User: How can a minibinder grip a surface where charged side chains sit right beside hydrophobic ones? My target is a Nudix hydrolase domain-containing protein from Alphaproteobacteria.

Target: MRVFHKAYVYLTCGSRLLVFEEPDNPAIGLQVPGGTVDPGESYLIAAHREFTEETGLRLHCALTPFFDEDFVVGPKSPNLAGSGEPERPVRGSHRRRMYHARLPRVPAEEWEHFEMTPSFGGDPIRFRLFWLDLSAPRAMDPGNFYAGFGAPLAALRSRLAQELG

Starting binder: MALMFTYKSKKDGYNYSIIADLDQEGIIKVLVIRAAKSIFDPEATVYKHEDEEKSYIEIPKEKVKNMTEEELIEYIRKKIEAR

Here is the predicted structure of the unmutated complex.
Amino acid sequence: MRVFHKAYVYLTCGSRLLVFEEPDNPAIGLQVPGGTVDPGESYLIAAHREFTEETGLRLHCALTPFFDEDFVVGPKSPNLAGSGEPERPVRGSHRRRMYHARLPRVPAEEWEHFEMTPSFGGDPIRFRLFWLDLSAPRAMDPGNFYAGFGAPLAALRSRLAQELG
Amino acid sequence: MALMFTYKSKKDGYNYSIIADLDQEGIIKVLVIRAAKSIFDPEATVYKHEDEEKSYIEIPKEKVKNMTEEELIEYIRKKIEAR
Repeated sequence: MRVFHKAYVYLTCGSRLLVFEEPDNPAIGLQVPGGTVDPGESYLIAAHREFTEETGLRLHCALTPFFDEDFVVGPKSPNLAGSGEPERPVRGSHRRRMYHARLPRVPAEEWEHFEMTPSFGGDPIRFRLFWLDLSAPRAMDPGNFYAGFGAPLAALRSRLAQELG
Repeated sequence: MALMFTYKSKKDGYNYSIIADLDQEGIIKVLVIRAAKSIFDPEATVYKHEDEEKSYIEIPKEKVKNMTEEELIEYIRKKIEAR
């Protein structure tokens, strides 16, 4: 089975998490910025690169690893790709490192950003970025998140509770 | 350990954001992000990036291992500006 190294950023402001969705493909669900670590790149550098590429934000705050997992995309896993497009998500073992970062204030309540070079090729993808309160019902159902991105949220909530207490 | 800094290039007028993972072995692959729009919050930038360009420079860890942070920032900045 192929192994892909993946890095993701869970950016919070207070109790709100930065997430995105694809307005042109809403069945994908909620996503978190990140992607494949390139050859010679560390997870940390990949996290920064993918975050900026997918959001348009440049972070100058610390990225702290808080959750690691192996996420397996097998033959029975849902394939959300359109006809004739590469598999989405790509089959294999995804070795993931999730980073937590904090902002003291939101830079914008919502915005659009284009991913000009999707990792599997194809046309640019339109992203809608917005803030999701971690106590909201939508954040409490892991099924609302693409590719298992809801799994780290319990650990993230614990981190936020410790920082506030 | 990450080294992170920004600067405004006098050569091209763009703002640059630099991230290096100093824990890499052998070769440090430095992420270089160039953008035309201003950085408006030093902790994060809200930016629509039609002019954004990502690139890398590579630096041998052996060459920089004894540098202070200020020396390393200057070294990296000079390598970027020399391109």

Advisor: It has to cover nonpolar surface while leaving polar groups with partners or access to water. Here the binder's strands lie against a target helix carrying Ile45, His48, Arg49 and Glu53, and against loops carrying Glu41, Arg58 and His60. Nothing here is measured: all structures and effects on binding are a model's predictions.

User: What does Tyr56→Lys do to the binder?

Advisor: The mutant scores below the starting design. Tyr56, on the fifth strand, hydrogen-bonds to target Glu41 and Arg49. Lysine could attract the first but repel the second, though the mutant cannot be placed reliably enough to tell.

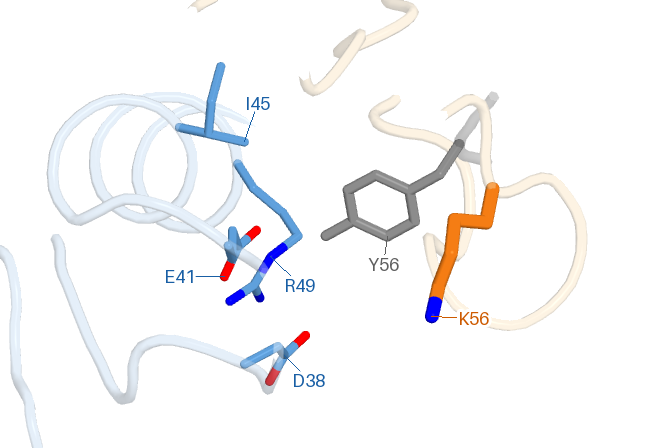
Tyr56→Lys is overlaid on the earlier pose, with the old side chain gray, the new one orange, and target Asp38, Glu41, Ile45 and Arg49 blue. In every panel, a dashed line is a polar contact in that particular model; a bond that most other predictions lack is treated as absent in the text.

User: And Ile19→Ala + Tyr47→Leu?

Advisor: This pair underperforms the start in silico. Ile19, on the second strand, rests against target Ile45 and His48, while Tyr47, on the fourth, only grazes target Gly56 and Arg58. Alanine may leave a hydrophobic gap, but the new arrangement is uncertain and neither edit can be blamed alone.

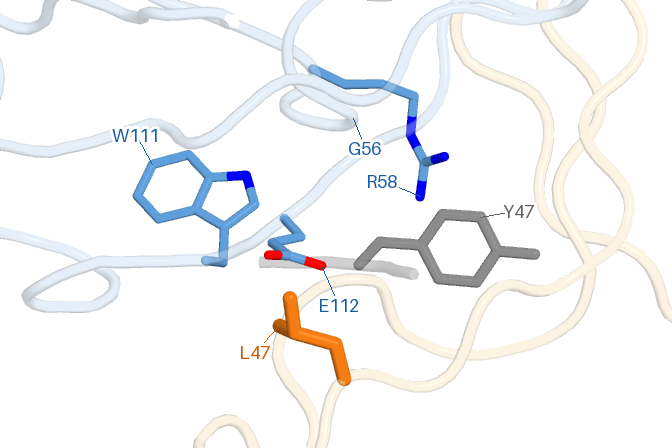
Tyr47→Leu is overlaid on the earlier pose near target Gly56, Arg58, Trp111 and Glu112.

User: How about Glu43→Trp?

Advisor: It is predicted to be neutral, so the start remains the running best. Glu43 sits in a loop with no steady partner. Tryptophan reaches target Pro104 and Arg105, and contacts appear elsewhere with target Cys61, Arg58 and Thr52. Touching more of the target brings no clear advantage here.

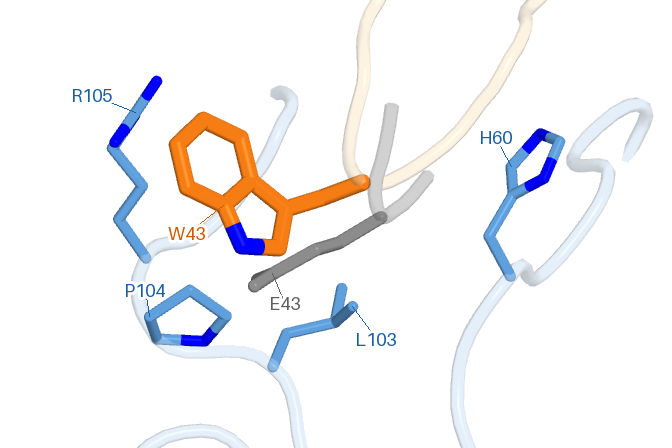
Glu43→Trp appears with target His60, Leu103, Pro104 and Arg105.

User: What happens with Asp21→Leu?

Advisor: It comes out behind the start in the prediction. Asp21, on the second strand, hydrogen-bonds to target Ser42 and lies against target Leu44 and Ile45. Leucine might seem suited to those nonpolar neighbours, but no dependable binding mode emerges. Its greater bulk may fit poorly.

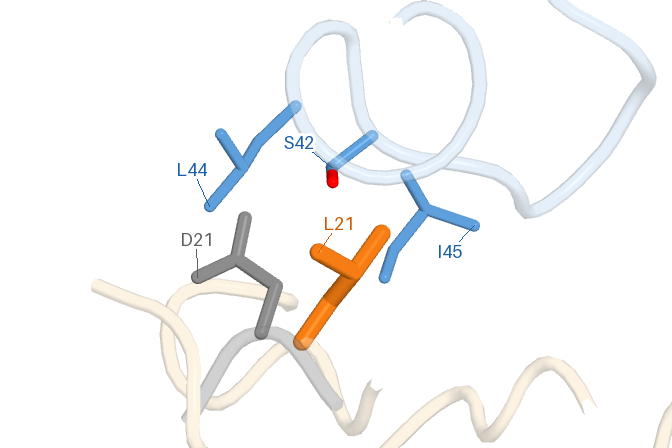
Asp21→Leu is overlaid on the earlier pose beside target Ser42, Leu44 and Ile45.

User: What about Glu52→Phe?

Advisor: This mutant scores far above the start and becomes the running best. On the fifth strand, the binder's Glu52 only brushes target Thr52 and Arg58. Phenylalanine settles against that threonine, and binder Lys54 gains a salt bridge to target Glu53. The ring plausibly covers the threonine's methyl group without the cost of stripping water from a carboxylate.

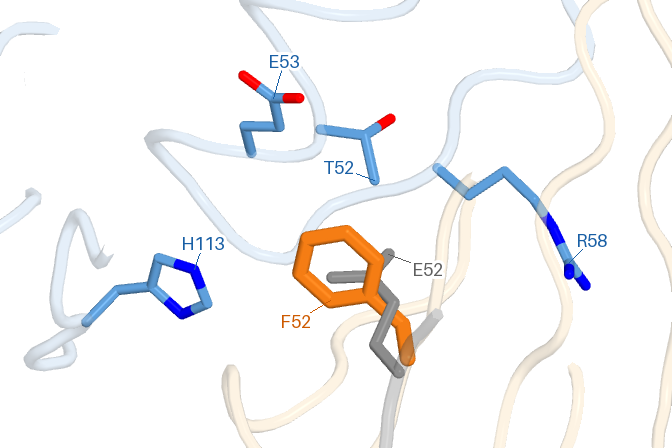
Glu52→Phe is shown with target Thr52, Glu53, Arg58 and His113.

User: On that background, how does Lys54→Thr + Tyr56→Lys fare?

Advisor: It comes out far ahead in the prediction, and both edits are carried forward. Thr54 replaces the salt bridge to target Glu53 with a hydrogen bond and stays against target Arg49. Lys56 trades tyrosine's hydrogen bonds for salt bridges to target Asp38 and Glu41, despite the like charge of Arg49 nearby. Elsewhere, binder Lys29 shifts its hydrogen bond from the backbone of target Pro39 to that of Gly40, which binder Gln24 releases.

Tyr56→Lys alone underperforms in the starting design, so context matters. Removing Lys54 may ease the crowding of positive charges, but Phe52 is also present now, and neither new edit earns the credit separately.

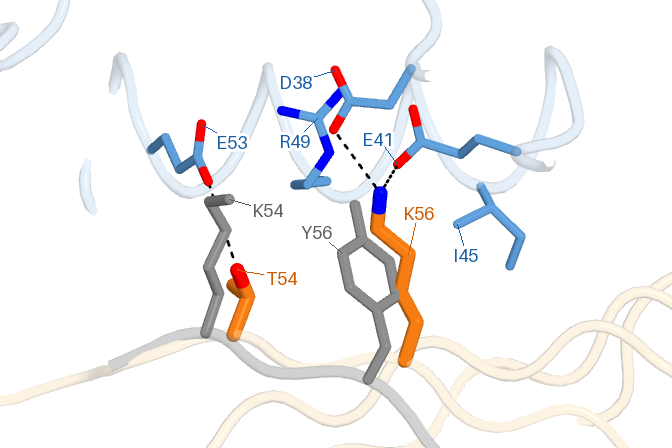
Lys54→Thr + Tyr56→Lys appears with target Asp38, Glu41, Ile45, Arg49 and Glu53.

User: What does Lys56→Val do?

Advisor: It is predicted to be strongly deleterious, so Lys56 stays. Valine loses the salt bridges to target Asp38 and Glu41 and scarcely reaches target Gly40, Glu41 and Ile45. In this background, lysine's length and charge seem important for engaging the acidic loop.

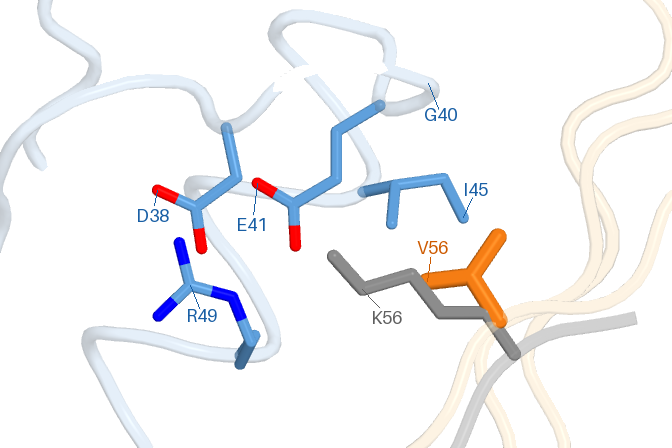
Lys56→Val is shown with target Asp38, Gly40, Glu41, Ile45 and Arg49.

User: And Lys29→Thr?

Advisor: The mutant scores below the running best. Lys29, on the third strand, hydrogen-bonds to the backbone of target Gly40 and lies along Gly40 and Ser42. Threonine keeps that bond but leans on target Ile45 instead. Binder Gln24 regains its bond to Gly40, while binder Thr54 loses contact with target Arg49. The shorter side chain may cover the loop less well.

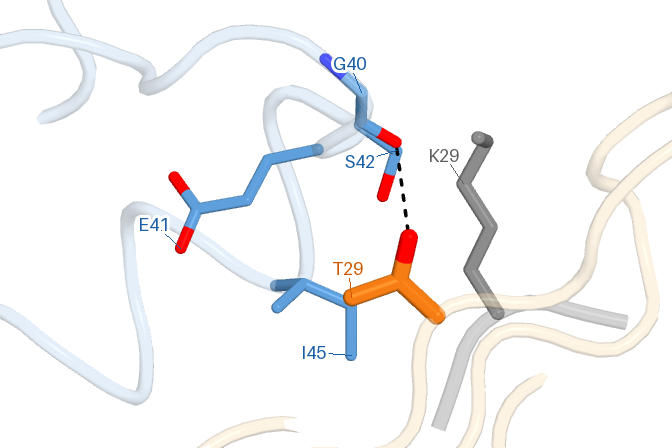
Lys29→Thr appears with target Gly40, Glu41, Ser42 and Ile45.

User: How does Asn15→Glu + Asp21→Tyr compare?

Advisor: It falls far behind the running best in the prediction. Asn15, on the second strand, has no consistent target contact, whereas Asp21 bonds to target Ser42. Tyrosine could crowd target Leu44 and Ile45, but the modelled complex is unreliable, and either edit could be responsible.

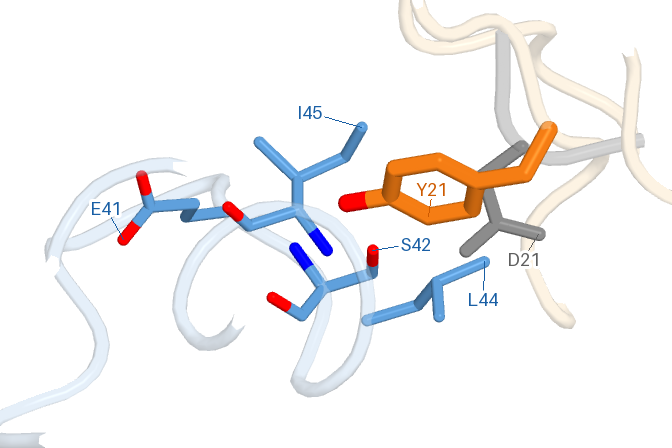
Asp21→Tyr is overlaid on the earlier pose near target Glu41, Ser42, Leu44 and Ile45.

User: What about Asn15→Gly by itself?

Advisor: It underperforms by a wide margin in silico, with no trustworthy placement on the target. Asn15 has no steady contact to lose, so the interface does not explain this. Glycine's flexibility may destabilize the binder's strand.

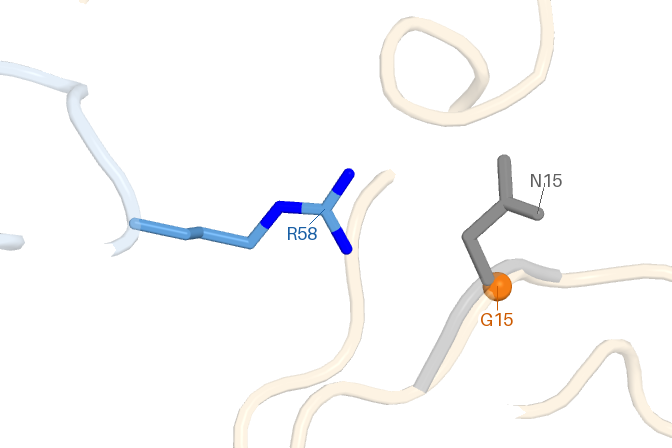
Asn15→Gly is overlaid on the earlier pose with target Arg58.

User: What is the effect of Ser17→Lys?

Advisor: The edit is predicted to be deleterious and is not kept. Ser17, on the second strand, hydrogen-bonds to target Arg58 in the running best. Lysine bonds to the backbone of target Leu59 instead. A small hydroxyl probably suits the arginine better than a long, positively charged neighbour does.

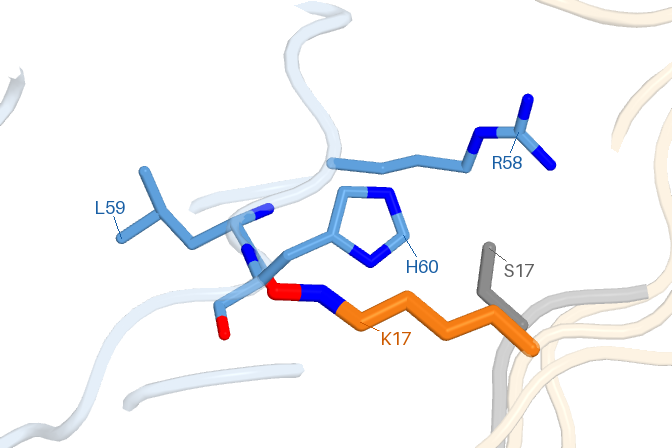
Ser17→Lys is shown with target Arg58, Leu59 and His60.

User: And Thr45→Gly?

Advisor: This mutant outperforms the running best in silico and takes its place. Thr45, on the fourth strand, has no stable target partner, and glycine only skims target His60. However, the neighbouring binder Val46 gains packing against target Pro107. Removing the side chain may let this stretch settle closer, an indirect effect.

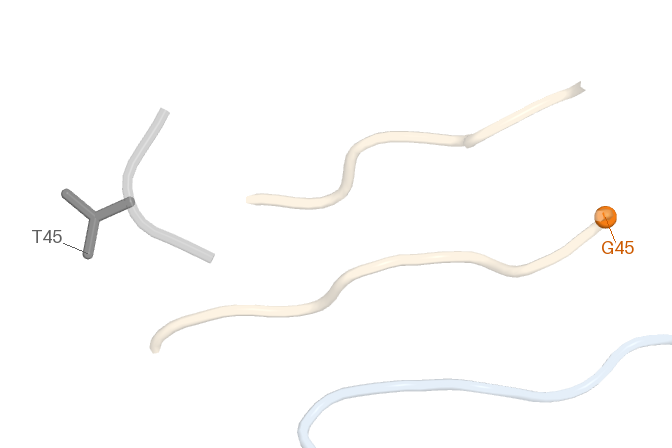
Thr45→Gly is shown with the old binder overlaid on the new pose and no target residue close enough to draw.

User: How does Phe5→Asp do?

Advisor: It scores level with the running best, which stays unchanged. Either residue at this first-strand position makes only glancing contact with target Arg58. Binder Thr6 and His49 gain contacts with that arginine, while binder Glu43 loses its contact with target Arg105. These shifts may offset one another.

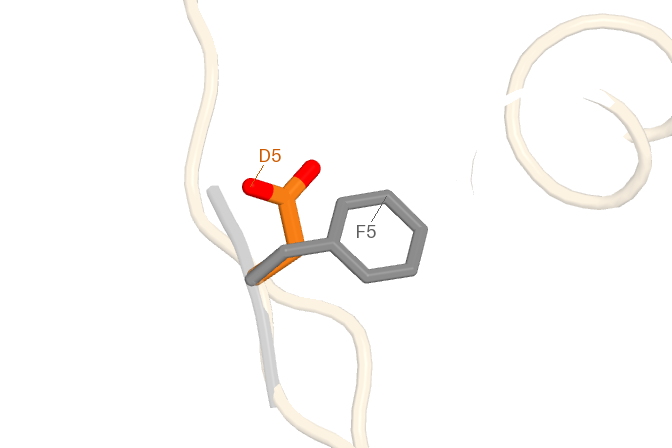
Phe5→Asp is shown with no target residue close enough to draw.

User: What about Asp41→Tyr?

Advisor: The prediction is neutral, and the edit is left out. Binder Asp41, on the third strand, hardly meets target Pro107, whereas tyrosine rests against it. Binder His49 gains contact with target Arg58, but binder Lys48 loses its hydrogen bond to the Pro107 backbone. Aromatic rings often suit proline, yet here one interaction may simply replace another.

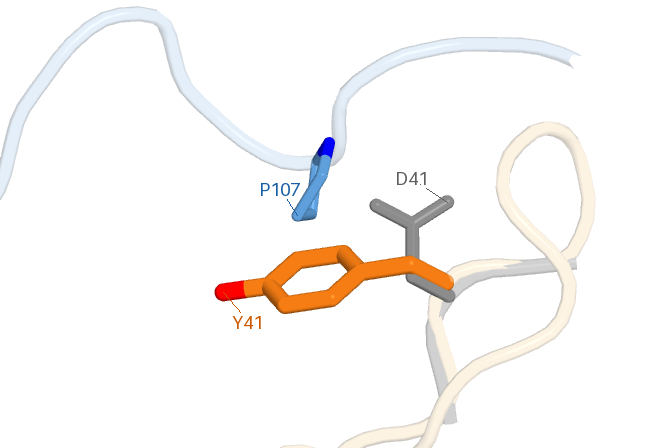
Asp41→Tyr appears beside target Pro107.

User: And Asp21→Ala?

Advisor: It comes out about even in the prediction, so Asp21 stays. Alanine gives up the hydrogen bond to target Ser42 and only brushes target Leu44. Binder Gln24 and Lys29 lose some contact with the neighbouring target loop, while binder Met4 gains contact with target Arg58. Since alanine is tolerated and leucine, in an earlier background, is not, size may matter more here than the hydrogen bond.

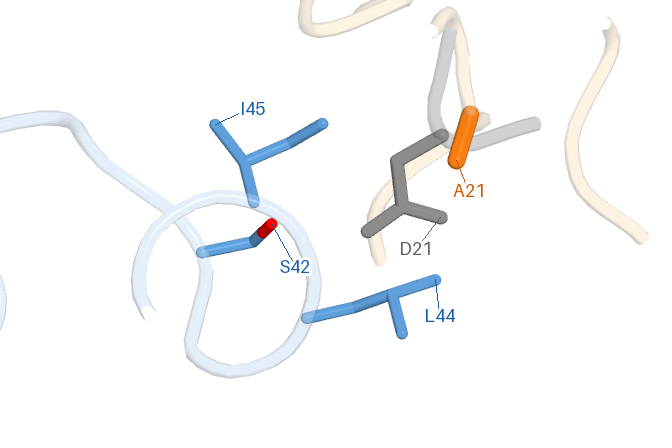
Asp21→Ala is shown with target Ser42, Leu44 and Ile45.

User: Which design is best overall?

Advisor: The one carrying Thr45→Gly + Glu52→Phe + Lys54→Thr + Tyr56→Lys. It scores far above the start, and its interface is predicted with confidence.

Final binder: MALMFTYKSKKDGYNYSIIADLDQEGIIKVLVIRAAKSIFDPEAGVYKHEDFETSKIEIPKEKVKNMTEEELIEYIRKKIEAR

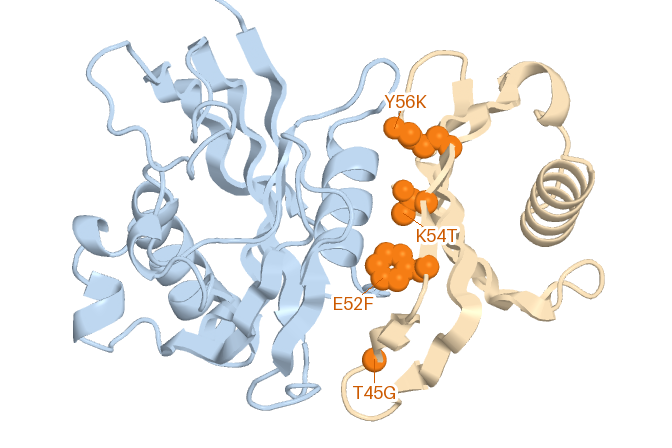
The whole final complex shows the target in pale blue and the binder in pale orange, with side chains that differ from the start as orange spheres.

User: So what does this target want from a binder?

Advisor: The predictions favor hydrophobic cover for the target helix, with polar partners around it. Binder Ile19, Leu31, Ile33 and Phe52 provide that cover, with the clearest evidence for the aromatic ring against target Thr52. Binder Tyr47 and His49 pair backbone to backbone with target Arg58 and Gly56, and glycine is favored at binder position 45, beside the valine that meets target Pro107.

Among the binder's polar positions, they favor Lys56 facing target Asp38 and Glu41, in company with Thr54 and Phe52. They also favor a long lysine at 29 along target Gly40, a small hydroxyl at 17 for target Arg58, and a compact residue at 21.

They disfavor bulk at binder position 21, lysine at 17, glycine at 15, shortening Lys29 or Lys56, and trimming Ile19 and Tyr47 together. Extra aromatic contact from binder positions 41 or 43 brings no predicted gain.